Student: The target is the probable chemoreceptor glutamine deamidase CheD from Spongiibacter: MNTGRSPTSGVYRQPRREPCDEYPNIHRHWDSSHGVFAARVLPGQYYVTDRPDEMISTLLGSCIAACIRDPAVRVGGLNHFMLPDGEGDLDGLASRYGVHAMEHLINDILKRGGRRDRLEIKLFGGGRILSGLSDVGEKNIRFVREFIRVEGYGITAEDLGGEFSRKIHYFPATGRVLVKRLPASRANEVVQEEVCYERSIRKTAVSDDIELFD

The starting binder is this nanobody: QVQLVESGGGSVQAGGSLRLSCAASGYTSSIVTMGWFRQAPGKEREGVAALRTRSGNTYYADSVKGRFTVSLDNAKNTVYLQMNSLKPEDTALYYCAATDWEDSDSEPLFYFDYWGQGTQVTVSA

Numbering each chain sequentially, how does the nanobody sit?

Tutor: Every structure and change in binding here is a computed prediction, not a measurement. CDR3 lies along a target strand, with binder E102 and S104 making backbone hydrogen bonds to target V179 and V177. Binder W101 rests against target K167, H169 and L178 through K180. Binder D100, D103 and D105 form salt bridges among target K180, R176 and K122. This design is our first template.

Student: What does W101->H/D103->Y/E107->S do?

Tutor: It is predicted to impair binding greatly. It removes the tryptophan and D103's salt bridge to target R176, but the binder cannot be placed reliably, so its new contacts are unknown.

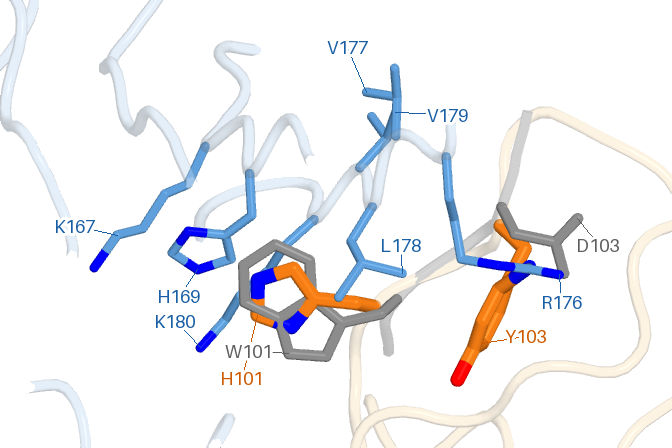
W101->H/D103->Y near target H169, R176 and L178, with old side chains gray, new ones orange and target residues blue. These views use one predicted model apiece and draw its polar contacts as dashes; the text goes by what most predictions agree on, which may be fewer bonds.

Student: And W101->S/L109->I/Y111->L?

Tutor: This is also predicted to impair binding greatly, again with no trustworthy placement. Losing W101 is the shared suspect, although Y111, which hydrogen-bonds to target H34, goes too.

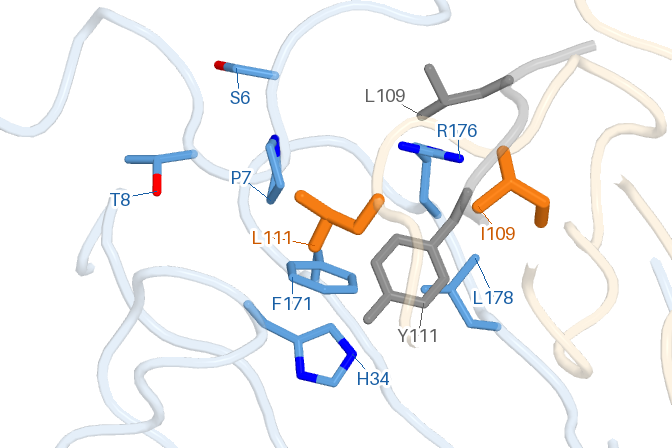
Y111->L/L109->I near target H34, F171 and R176.

Student: What about D100->F/W101->F/D113->E?

Tutor: Predicted binding is about unchanged. F101 touches the same target residues as tryptophan, suggesting that another large aromatic ring can serve. Position 100 loses its salt bridge to target K180, while E113 gains one.

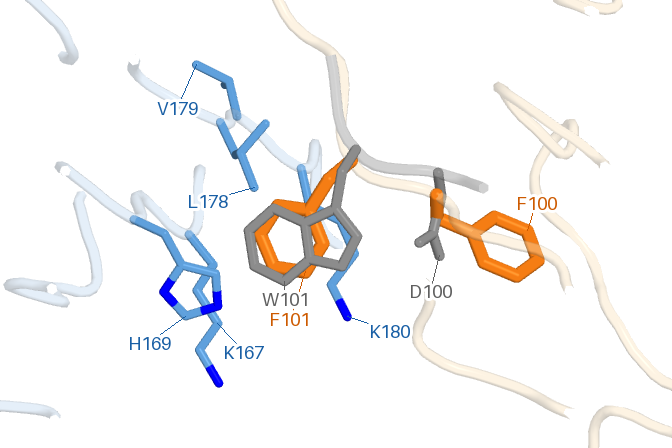
W101->F/D100->F near target K167, H169 and K180.

Student: How does A50->V/D105->S/Y111->M fare?

Tutor: Binding is predicted to stay much the same. S105 gives up the salt bridges to target K122 and R176, and M111 meets target H34 without a hydrogen bond. Those bonds look dispensable, though new contacts between binder Y27 and target L182 may compensate.

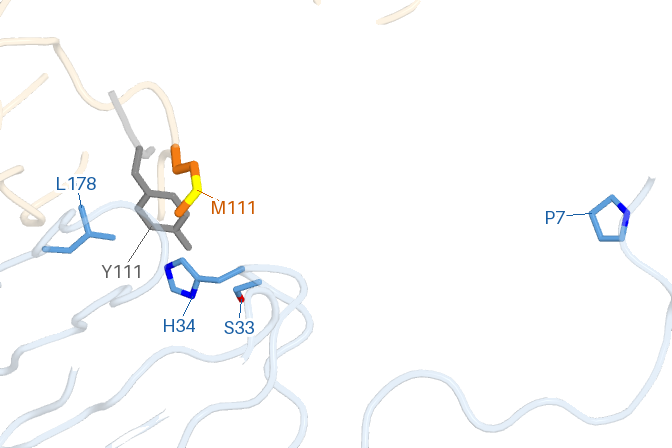
Y111->M near target S33 and H34.

Student: What comes of Y27->D/S30->F/E107->Y?

Tutor: Little change in binding is predicted. In CDR1, position 27 lets go of target P183, while F30 settles against target F164 and R181 through P183, possibly an even trade.

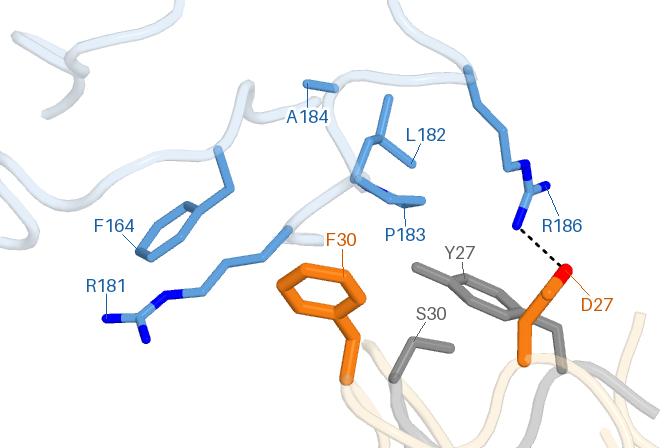
S30->F/Y27->D near target F164, R181 and P183.

Student: And E102->I/L109->Q/Y111->G?

Tutor: These replacements are predicted to impair binding. I102 keeps the backbone bond to target V179 and removes a charge clash with target D159. G111, however, has no side chain to lay against target H34, which may be the cost.

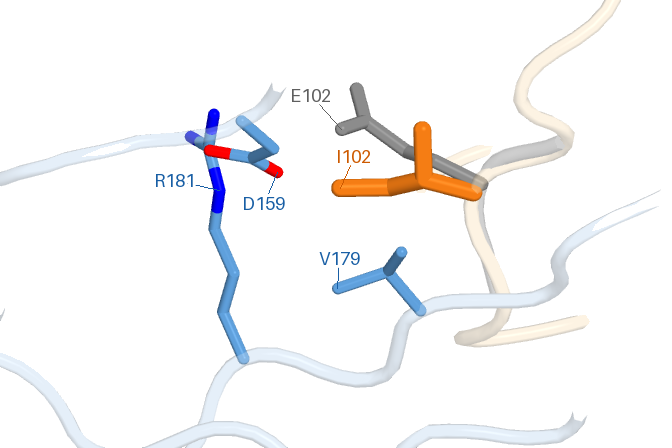
E102->I near target D159, V179 and R181.

Student: What about Y59->V/D105->R/Y111->E?

Tutor: Predicted binding holds about level, so the starting design remains the template. R105 loses its salt bridges and brings positive charge near target R176. E111 leaves target H34 to pair with that arginine, perhaps offsetting the loss.

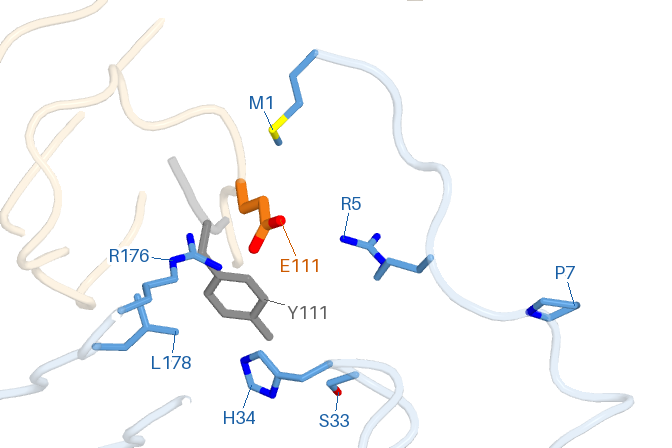
Y111->E near target H34 and R176.

Student: What does R52->Y/D100->E/F110->Y do?

Tutor: It is predicted to improve binding and becomes the template. The longer E100 keeps the salt bridge to target K180, Y110 leaves target N2 to graze H34, F171 and R176, and Y52 makes no lasting contact. As the binder resettles, its S104 meets target F124 but loses hydrogen bonds, and its P108 backbone bonds to target R176. No single replacement clearly explains the gain.

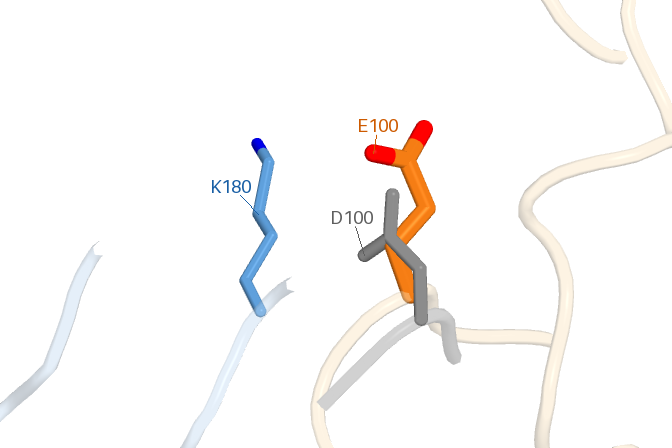
D100->E beside target K180.

Student: From that template, what about R54->Q/P108->Y/L109->E?

Tutor: The design is predicted to impair binding greatly. In CDR2, Q54 loses arginine's contact with target R181, and the backbone bond to target R176 passes from position 108 to 109. Removing proline may loosen the loop, but the contacts hardly explain so large a drop.

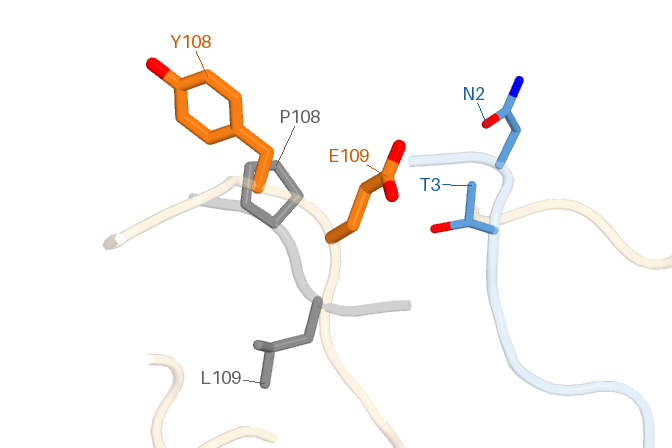
L109->E/P108->Y near target N2 and T3, with the old binder laid onto the new pose.

Student: And R54->L/S104->T/P108->I?

Tutor: That combination is predicted to impair binding. T104 keeps the backbone bond to target V177, but L54 loses target R181 and I108 loses the bond to target R176. As in the previous design, binder R54 and P108 go together, so either could matter.

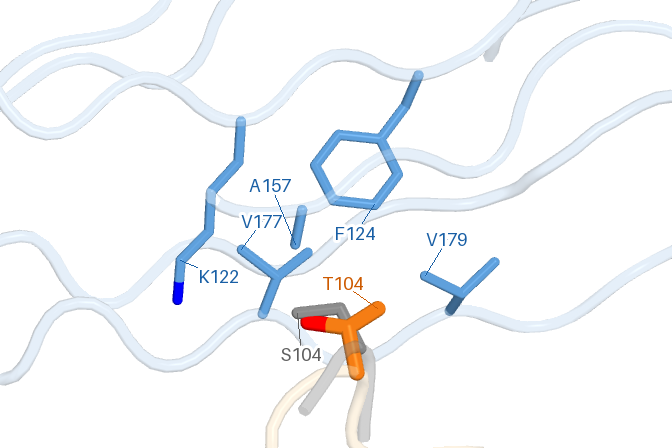
S104->T near target K122, F124 and V177.

Student: How does R54->Q/W101->K/S104->I fare?

Tutor: It is predicted to impair binding greatly. K101 reaches only H169 and L178 of the target patch that tryptophan covers, and its charge probably suits the nearby lysines poorly. I104 keeps its backbone bond, while Q54 again loses target R181 and may share the blame.

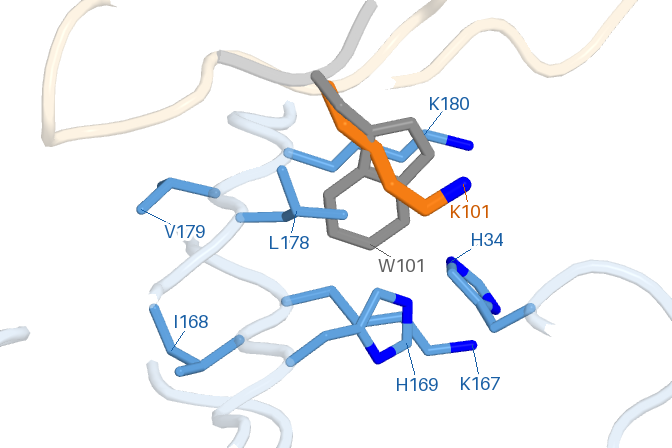
W101->K near target K167, H169, L178 and K180.

Student: What about E102->K/Y110->R/Y111->W?

Tutor: Together they are predicted to impair binding. K102 turns repulsion from target D159 into a salt bridge, and W111 stays against target S33 and H34. But R110 puts positive charge beside target R176, which may outweigh the new pairing.

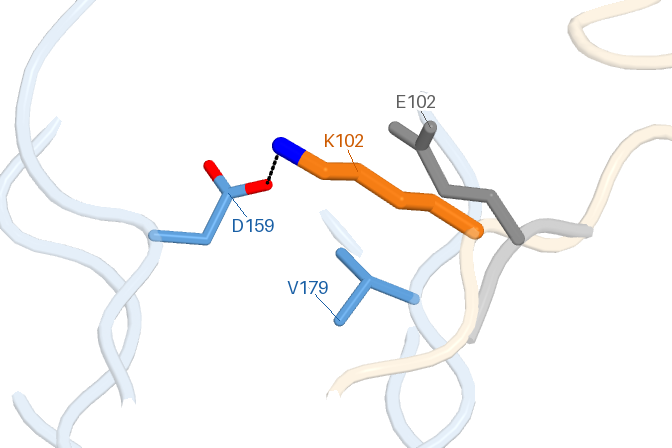
E102->K near target D159 and V179.

Student: And E102->L/E107->D/F112->Y?

Tutor: This design is predicted to improve binding, making it the new template. L102 keeps the backbone bond to target V179 without repelling target D159, and D107 forms a salt bridge with target R176, which glutamate only grazes. Both plausibly help, while Y112 has no stable contact. Binder S104 also regains hydrogen bonds to target K122 and V177.

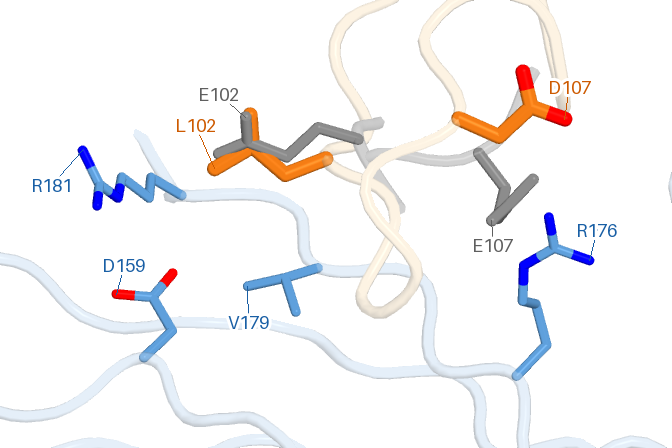
E102->L/E107->D near target D159, R176 and V179.

Student: What comes of T33->I/S106->G/L109->F?

Tutor: These replacements are predicted to improve binding, and they join the template. The contacts do not explain why: positions 33 and 106 have no lasting hold on the target before or after, and F109 only brushes target N2. An effect on loop shape is possible.

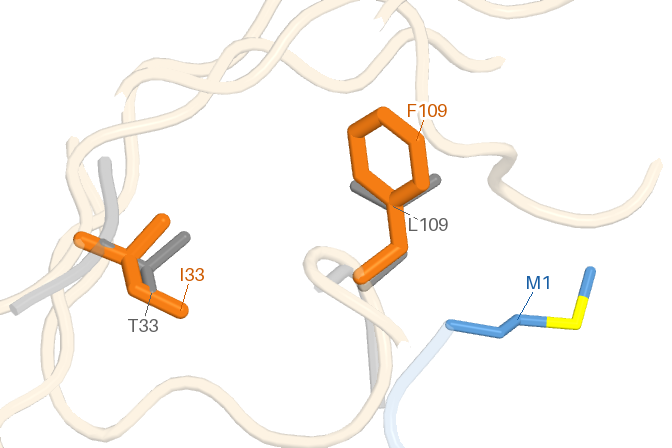
L109->F/T33->I with target M1.

Student: What does E100->S/D105->E/Y110->L do?

Tutor: It is predicted to impair binding. S100 swaps the salt bridge to target K180 for a hydrogen bond, E105 keeps target K122 but loses R176, and L110 lacks tyrosine's contact with target L178. Earlier designs tolerate losing an acid at 100 or 105, so the losses may add up here.

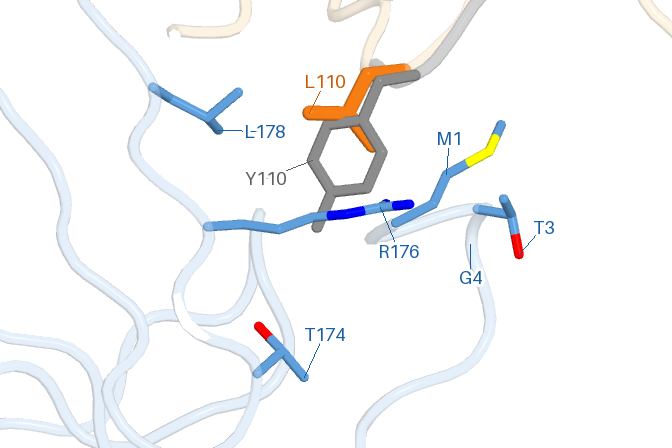
Y110->L near target R176 and L178.

Student: And Y27->F/E100->Y/W101->V?

Tutor: That set is predicted to impair binding greatly. The small V101 retains target L178 and K180 but loses K167, H169 and V179, the likeliest cause. Y100 also gives up the salt bridge to target K180, although it gains a backbone bond to target R181.

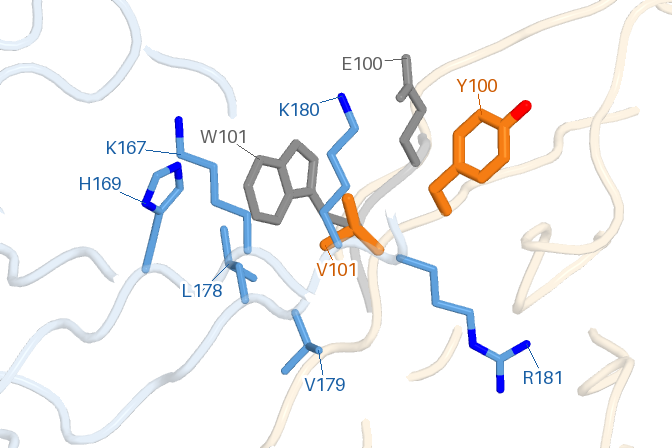
W101->V/E100->Y near target K167, H169, K180 and R181.

Student: Which design is best overall?

Tutor: The one carrying T33->I/R52->Y/D100->E/E102->L/S106->G/E107->D/L109->F/F110->Y/F112->Y, which is predicted to improve binding greatly over the start and has a confidently modelled interface: QVQLVESGGGSVQAGGSLRLSCAASGYTSSIVIMGWFRQAPGKEREGVAALYTRSGNTYYADSVKGRFTVSLDNAKNTVYLQMNSLKPEDTALYYCAATEWLDSDGDPFYYYDYWGQGTQVTVSA

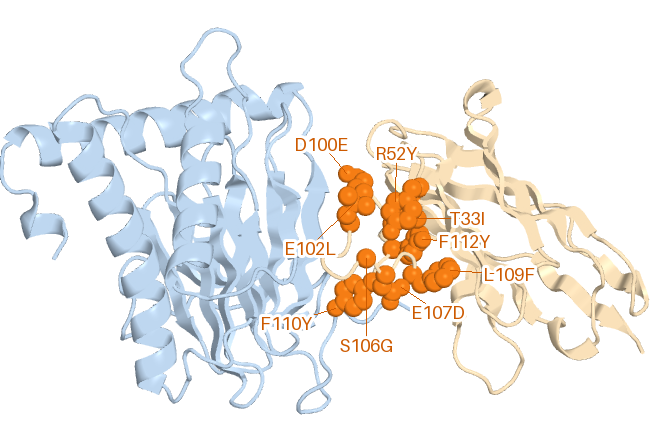
The whole final complex, with the target pale blue, the binder pale orange and side chains that differ from the start as orange spheres.

Student: So what does this target want from a binder?

Tutor: The predictions favor a CDR3 whose backbone at 102 and 104 pairs with target V179 and V177, with a large aromatic at 101 covering the target patch around H169 and L178. Tryptophan serves, and phenylalanine seems tolerated. They also favor acids facing target K180, R176 and K122, as binder E100, D103 and D105 do, though not every salt bridge is essential. The best design has neutral leucine at 102, a hydrogen-bonding serine at 104, and tyrosines at 110 and 111 against target R176, L178 and H34.

The predictions argue against smaller or charged residues at 101, arginine at 110, glycine at 111, and replacing binder R54 or P108. Because the replacements always come in groups, each of these preferences is an inference.